The target is the phosphatidylglycerol/phosphatidylinositol transfer protein from Aspergillus.

Target sequence: MFFTTASLLWLSHLFTHLAWGQARQFDMQLEDLRIFGHSDYFDNAYGELEMNDDDQLVANVRFEIRQNLDDLCNVRFKAYRLRNGEYLEFYERQAVSLCDFVEQNQIILTDLAQYGNLPSHCPYTPKDIQINGYRLDPKVFPDDLSSMDVKADTVISCKSDNGENVEALKIFAKIRIVDIA

Starting minibinder sequence: EARLDFDSLREARRDLERVRRELESSDADDLAFMELLYDYKRALTFYILRARREARRGDPDAARAARRARRMKEEARRMFREREERYREEQRR

Co-folded model of the target and the binder:
């Protein structure tokens, strides 16, 4: 009785770890990626979809940073969900300092760093940054996402020397989340 | 599971042809033209993906189509870089 109970607790703990590492009830498919950089901050900025050898869609991204991206910059994020043929806003994060955003998203930024040379810490100084073959990893997202088609808009705005806010970088993505139950 | 027709090779071809016609007839400014080139590159990527799947099922015409579309995608990348450079030079005026 006592040995059997302890064994079940150990097995439950082990299964929780195994399930946690394998308990993805969805797949995430990147279906569009667009990047526009302002000439004051980038000499080149783009993204594109490509295929890896397994015919999976991956993202290739390039940022030729011309000017520092730092605490003079803020991030705005909006997400839209497809409902009845129309994309409706369902999430918005108002302006957050870029460096706070970077520190708050270390899991995904550390993951991205494995696909290129994107620094995982602010500030971003002039550098030719490339991210190649990146595929969305469900592990960096909540385990219980439901099926949906999402468009996401990210805008990084920076205060110039003149005090004007400049939209230094705009990133548009379309993601399809599919239950695989 | 994926029973939607708009993920088929036929749909990908139709979408590619529509976007190509928009691109060829466009007199849009540089920023709007870059958006069309994003549409075109995306349509080419999905067409290539579907064509490669058909080629693996034994369709040699699909293999040839995929190679041709990849060359078109490389040309679209070049066009995009040229338009972006022009747009950046205008921003610096």
């Amino acid at each position: 009785m006592f040995f059997t109970t302890a064994s079940l607790l150990w097995l439950s703990h082990l299964f929780t770890h195994l399930a946690w590492g394998q308990a993805r009830q969805f797949d995430m498919q990147l279906e569009d990626l667009r990047i526009f950089g302002h000439s004051d901050y980038f000499d080149n900025a783009y993204g594109e979809l490509e295929m890896n050898d397994d015919d999976q869609l991956v993202a290739n991204v390039r940022f030729e940073i011309r000017q520092n991206l730092d605490d003079l910059c803020n991030v705005r994020f909006k997400a839209y969900r497809l409902r009845n043929g129309e994309y409706l806003e369902f999430y918005e994060r108002q302006a957050v300092s870029l460096c706070d955003f970077v520190e708050q998203n270390q899991i995904i930024l550390t993951d991205l760093a494995q696909y290129g040379n994107l620094p995982s810490h602010c500030p971003y100084t002039p550098k030719d940054i490339q991210i190649n073959g990146y595929r969305l990893d469900p592990k960096v997202f909540p385990d219980d996402l439901s099926s949906m088609d999402v468009k996401a808009d990210t805008v990084i705005s920076c205060k110039s020397d003149n005090g004007e806010n400049v939209e230094a970088l705009k990133i548009f993505a379309k993601i399809r989340i599919v239950d695989i139950a | 599971e994926a029973r939607l027709d708009f993920d088929s090779l036929r749909e990908a071809r139709r979408d590619l042809e529509r976007v190509r016609r928009e691109l060829e007839s466009s007199d849009a400014d540089d920023l709007a033209f870059m958006e069309l080139l994003y549409d075109y590159k995306r349509a080419l990527t999905f067409y290539i993906l579907r064509a490669r799947r058909e080629a693996r099922r034994g369709d040699p015409d699909a293999a040839r189509a995929a190679r041709r579309a990849r060359r078109m995608k490389e040309e679209a990348r070049r066009m995009f870089r040229e338009r972006e450079e022009r747009y950046r030079e205008e921003q610096r005026r």

All structures and binding effects here are computational predictions, not experimental measurements.

## Candidate 1

Binder Y38 lies against target R34 and F36 and hydrogen-bonds to the I35 backbone. Binder R42 touches target D32 and bonds to the E31 backbone. Would Y38D and R42H, both in helix 2, be worth keeping?

No, predicted binding declines sharply, and the starting design remains the incumbent. No reliable binding arrangement emerges. Both side chains get shorter and may no longer reach the target's backbone.

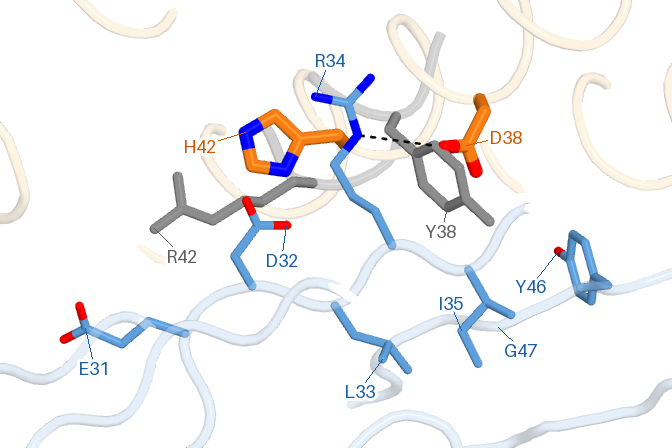
Y38D and R42H are shown near target E31, D32, R34 and I35, with old side chains gray, new ones orange and target residues blue. These views use one predicted model apiece and draw its polar contacts as dashes; the text goes by what most predictions agree on, which may be fewer bonds.

## Candidate 2

Binder L4, in a loop, has no lasting target contact, while R52 in helix 2 forms a salt bridge with target D55. Is the L4Q/R52V variant worse at binding than the incumbent?

Yes, it is predicted to be worse. Q4 stays unengaged, and V52 rests against target M51, which binder I48 no longer packs against. The hydrophobic contact probably fails to repay the lost charge pair.

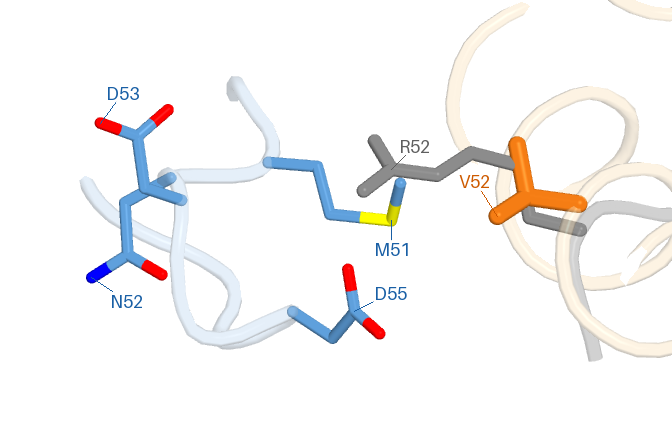
R52V is shown beside target M51 and D55.

## Candidate 3

In helix 2, binder D39 pairs with target R34, and binder R52 with target D55. Is the D39W/R52E variant a tighter or a looser binder than the incumbent?

Much looser, by prediction, with no dependable placement on the target. Tryptophan cannot form a salt bridge, and glutamate would likely repel target D55, so either mutation could be responsible.

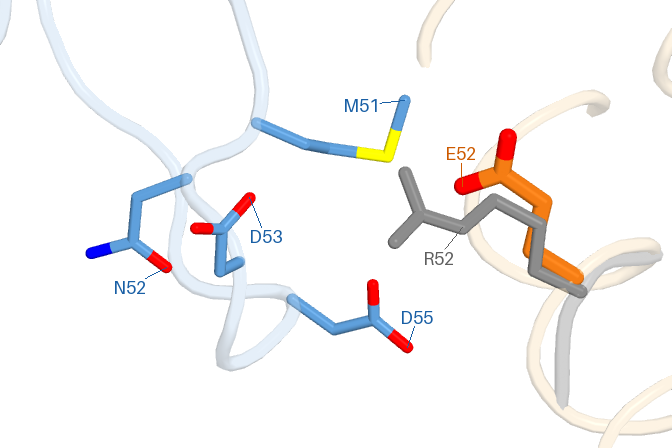
R52E is overlaid on the incumbent's pose near target M51 and D55.

## Candidate 4

Binder T45 in helix 2 sits against target L49, and binder E84 in helix 3 grazes target N44 and A45. How does T45D with E84D compare with the incumbent?

It is expected to underperform. D45 contacts target L57 instead, and D84 only brushes target N44. Binder R52 gains a bond to the target's N52 backbone, but binder R42 loses its backbone bond, and F46 and I48 lose their packing. A carboxylate among leucines is plausibly costly, since it must shed water.

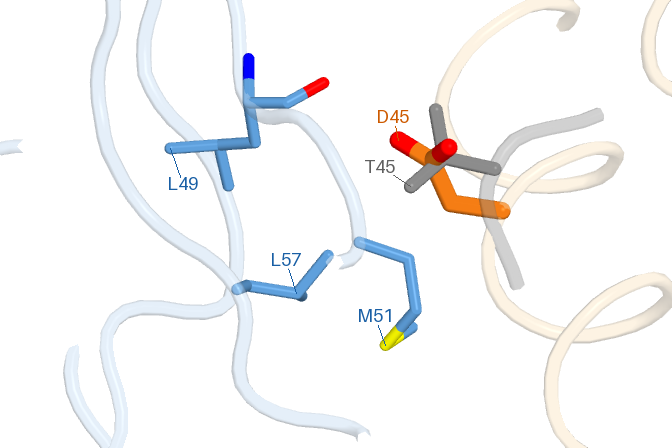
T45D is shown with target L49, M51 and L57.

## Candidate 5

Binder E35 and D39, in helix 2, both form salt bridges with target R34. E35 also makes a backbone hydrogen bond to it and leans on target F36. What is the likely effect of E35Y with D39E?

A large predicted loss in binding, leaving no trustworthy contacts. Removing the charge at 35 is the more obvious suspect, though a longer acid at 39 could also pair poorly.

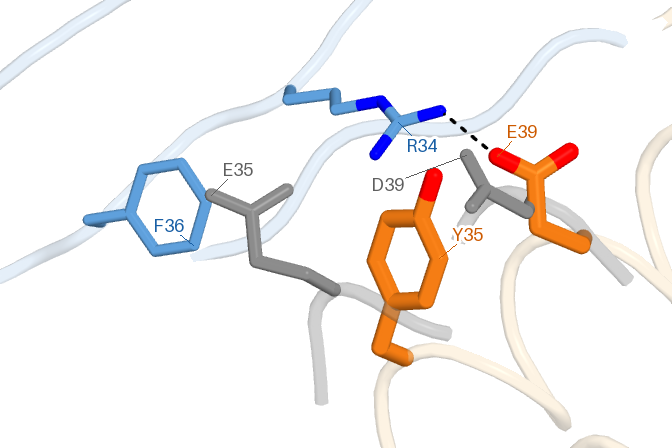
E35Y and D39E are shown beside target R34 and F36.

## Candidate 6

In helix 3, binder K73 pairs with target E50 and hydrogen-bonds to the L49 backbone, while binder E84 skims target N44 and A45. Would K73E and E84K be worth adopting?

No, computed binding falls steeply, and the binder's position becomes uncertain. Glutamate at 73 would face an acidic strand, making repulsion a reasonable explanation, although E84K may contribute.

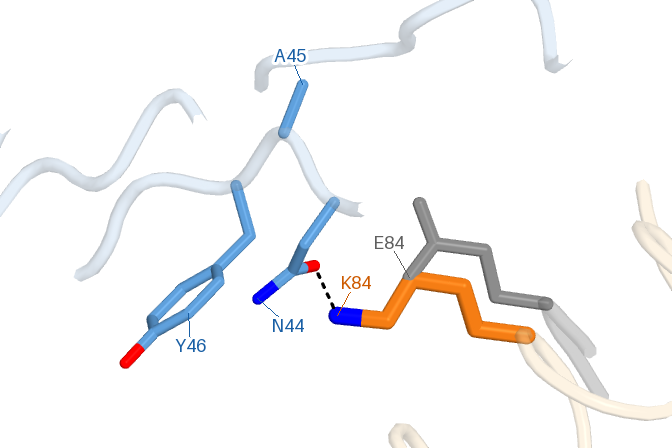
E84K is shown near target N44, A45 and Y46.

## Candidate 7

Binder K73 engages target L49 and E50, and one turn further along, binder R77 forms salt bridges with target E48 and E50. Is the K73R/R77S variant worse at binding than the incumbent?

Yes, far worse in the prediction, which yields no convincing complex. Position 73 stays positive, so the likelier problem is that short, neutral serine cannot pair with those glutamates.

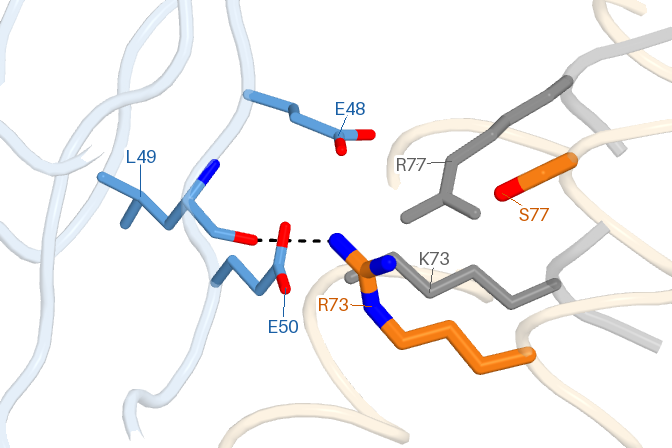
K73R and R77S are shown along target E48, L49 and E50.

## Candidate 8

Binder Y38 contacts target R34, F36 and the I35 backbone. Further along helix 2, binder L49 lies against target M51 and D55. Does the Y38F/L49F variant bind more tightly or more loosely than the incumbent?

Much more loosely, as modelled, and without a reliable docking position. Phenylalanine at 38 lacks tyrosine's hydrogen-bonding hydroxyl, while at 49 it may be too bulky. These effects cannot be separated here.

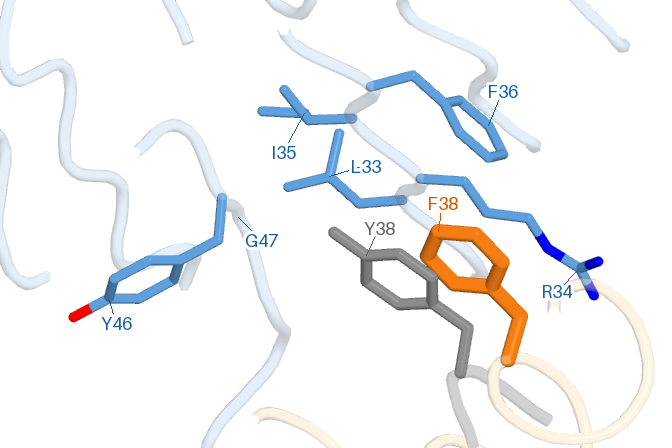
Y38F is shown with target R34, I35 and F36.

## Candidate 9

Binder L31 in helix 2 rests on target F36, and binder R70 in helix 3 pairs with target E50. How does L31V with R70L fare against the incumbent?

It is predicted to underperform. Neither new residue keeps a stable target contact. Valine seems too short to reach the ring, and leucine offers the glutamate no charge.

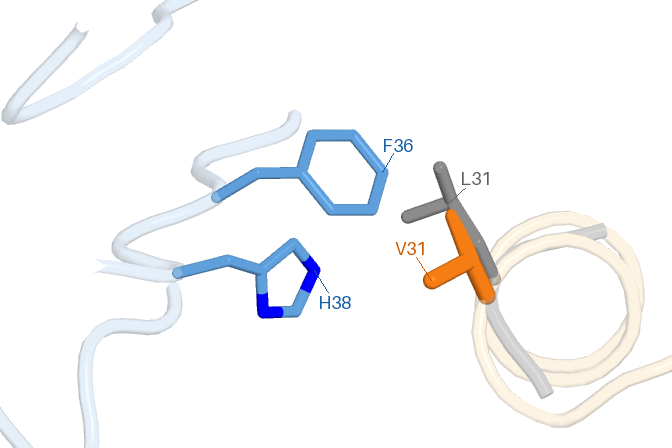
L31V is shown near target F36 and H38.

## Candidate 10

In helix 3, binder A66 has no consistent target contact, and E84 only brushes target N44 and A45. What is the likely effect of A66F with E84Q?

A predicted gain in binding, so both mutations enter the incumbent. Q84 settles against target N44 and hydrogen-bonds to the A45 backbone, while binder F66 grazes target M51. Binder F80 gains packing with target Y46, and binder R52 a bond to the target's N52 backbone, though binder I48 loosens from target M51.

Glutamine's neutral amide can both donate and accept hydrogen bonds, which may suit this loop better than the charged side chains tried here. F66 could also contribute.

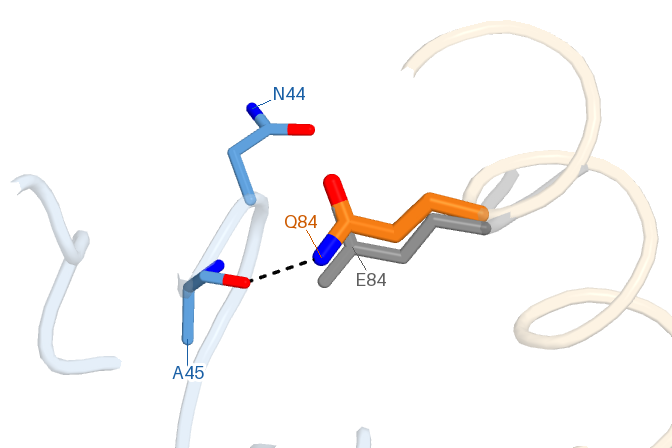
E84Q is shown beside target N44 and A45.

## Candidate 11

Binder R42 bonds to the target's E31 backbone and pairs with its D32, although it lies near the positive target K174. Binder I48, also in helix 2, scarcely reaches target M51. Would R42H and I48F be worth keeping?

No, predicted binding declines. H42 rests against target D32 and L49, and F48 against target M51. The added packing apparently does not replace arginine's hydrogen bond and salt bridge.

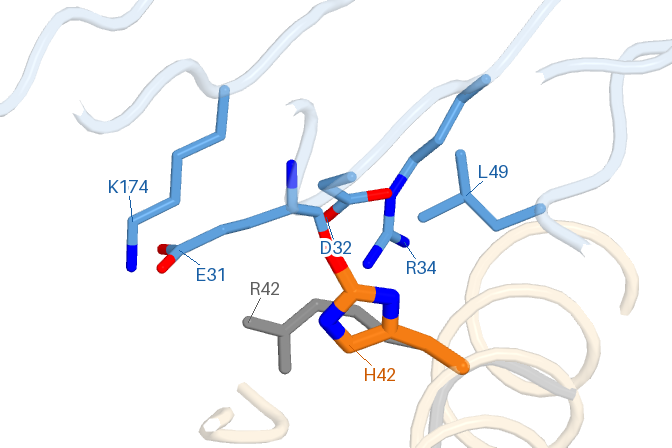
R42H is shown with target E31, D32, L49 and K174.

## Candidate 12

Binder A2, in the N-terminal loop, has no lasting target contact, and K41 in helix 2 skims target Y46, G47 and E48. Is the A2S/K41I variant worse at binding than the incumbent?

No, it is predicted to be better and becomes the incumbent. S2 remains unengaged, while I41 and binder Y38 now both press against target Y46. Binder K73 gains a salt bridge with target E48, as binder R77 loses its packing there. Isoleucine probably gives the target's aromatic ring a better hydrophobic partner than lysine does.

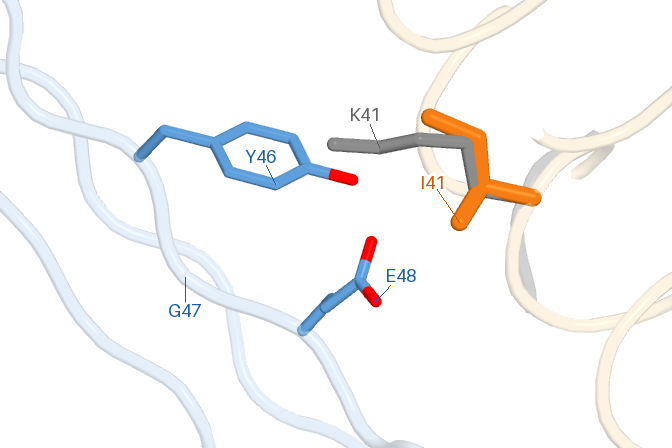
K41I is shown near target Y46, G47 and E48.

## Candidate 13

Binder E35 pairs with target R34 and touches target F36, while binder Y87 in helix 3 grazes target H38. Is the E35K/Y87N variant a tighter or a looser binder than the incumbent?

Far looser, by prediction, with no well-defined complex. Lysine would likely repel target R34. As with E35Y, this suggests that position 35 needs its acid, although neither mutation is tested alone.

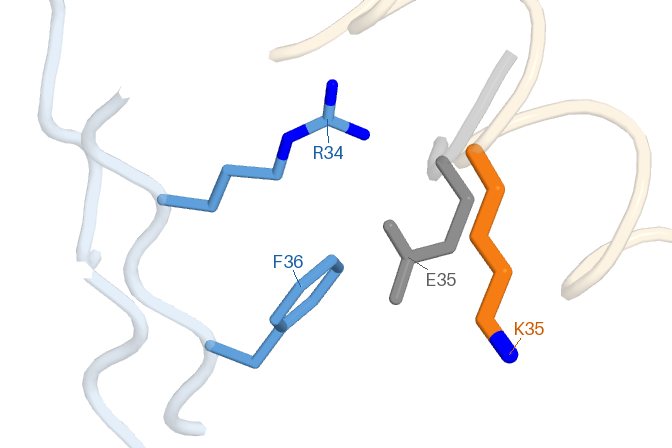
E35K is overlaid on the incumbent's pose beside target R34 and F36.

## Candidate 14

Binder R42 contacts target D32 and the E31 backbone, still close to target K174. Binder R88 in helix 3 touches target H38 and pairs with target D43. How does R42Y with R88K compare with the incumbent?

It is expected to outperform it, and both mutations are carried forward. Y42 nestles against target D32, L33, E48 and L49, hydrogen-bonding to the L33 and L49 backbones. K88 keeps the salt bridge, touches target S39 and bonds to target N44. Binder S2 and R3 now bond to target E31, and S2 also to target R176. In exchange, binder T45 lets go of target L49, and binder K73 of target E50.

Tyrosine plausibly spans target strands that the shorter histidine cannot link by hydrogen bonds, while avoiding arginine's repulsion from target K174. K88 may share the credit.

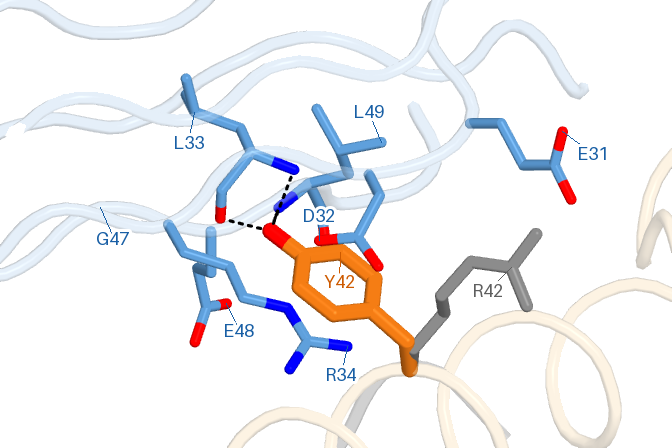
R42Y is shown among target D32, L33, E48 and L49.

## Candidate 15

In the N-terminal loop, binder E1 brushes target E31, and binder D5 forms a salt bridge with target R176. What is the likely effect of E1D with D5V?

A predicted loss in binding, so the incumbent stands. D1 only grazes target E31 and K174, and V5 hardly reaches target R176. The missing charge pair is the likeliest cause.

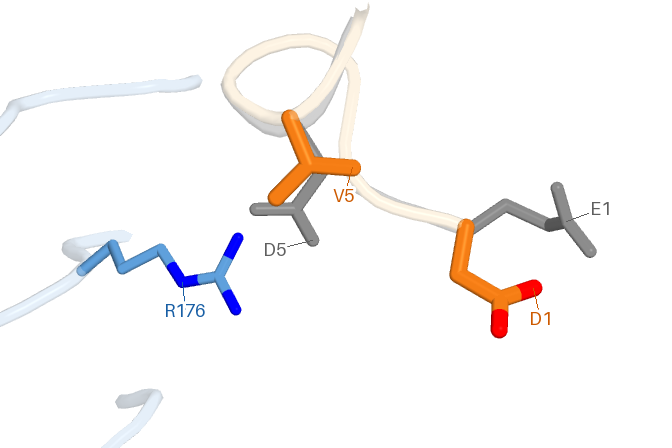
E1D and D5V are shown with target R176.

## What the predictions favor

The best design is candidate 14, carrying A2S, K41I, R42Y, A66F, E84Q and R88K. It is predicted to bind far better than the starting design, with a confidently modelled interface.

Final sequence: ESRLDFDSLREARRDLERVRRELESSDADDLAFMELLYDYIYALTFYILRARREARRGDPDAARAFRRARRMKEEARRMFRERQERYKEEQRR

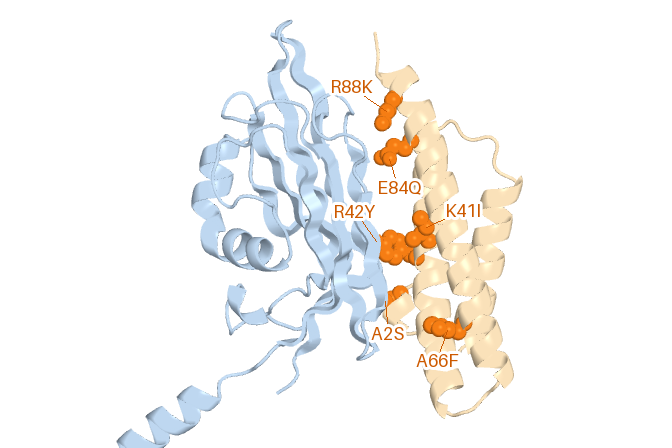
The final complex shows the target in pale blue and the binder in pale orange, with side chains changed from the start as orange spheres.

Because mutations come in pairs, the preference at any single position is an inference. Along binder helix 2, the predictions favor tyrosines at 38 and 42, which combine ring packing with hydrogen bonds to the target's strand backbones. Hydrophobic side chains flank them: binder L31 and M34 on target F36, binder I41 on target Y46, and binder L49 on target M51.

Around this center, they favor complementary charges: acids at binder 35 and 39 for target R34 and at binder 5 for target R176, and bases at binder 52 for target D55, at binder 73 and 77 for target E48 and E50, and at binder 88 for target D43. A neutral amide at binder 84 suits the target's N44–A45 loop.

The predictions argue against removing or reversing those charges, replacing Y38, shortening L31, putting histidine at binder 42, or placing an acid at binder 45 among the target's leucines.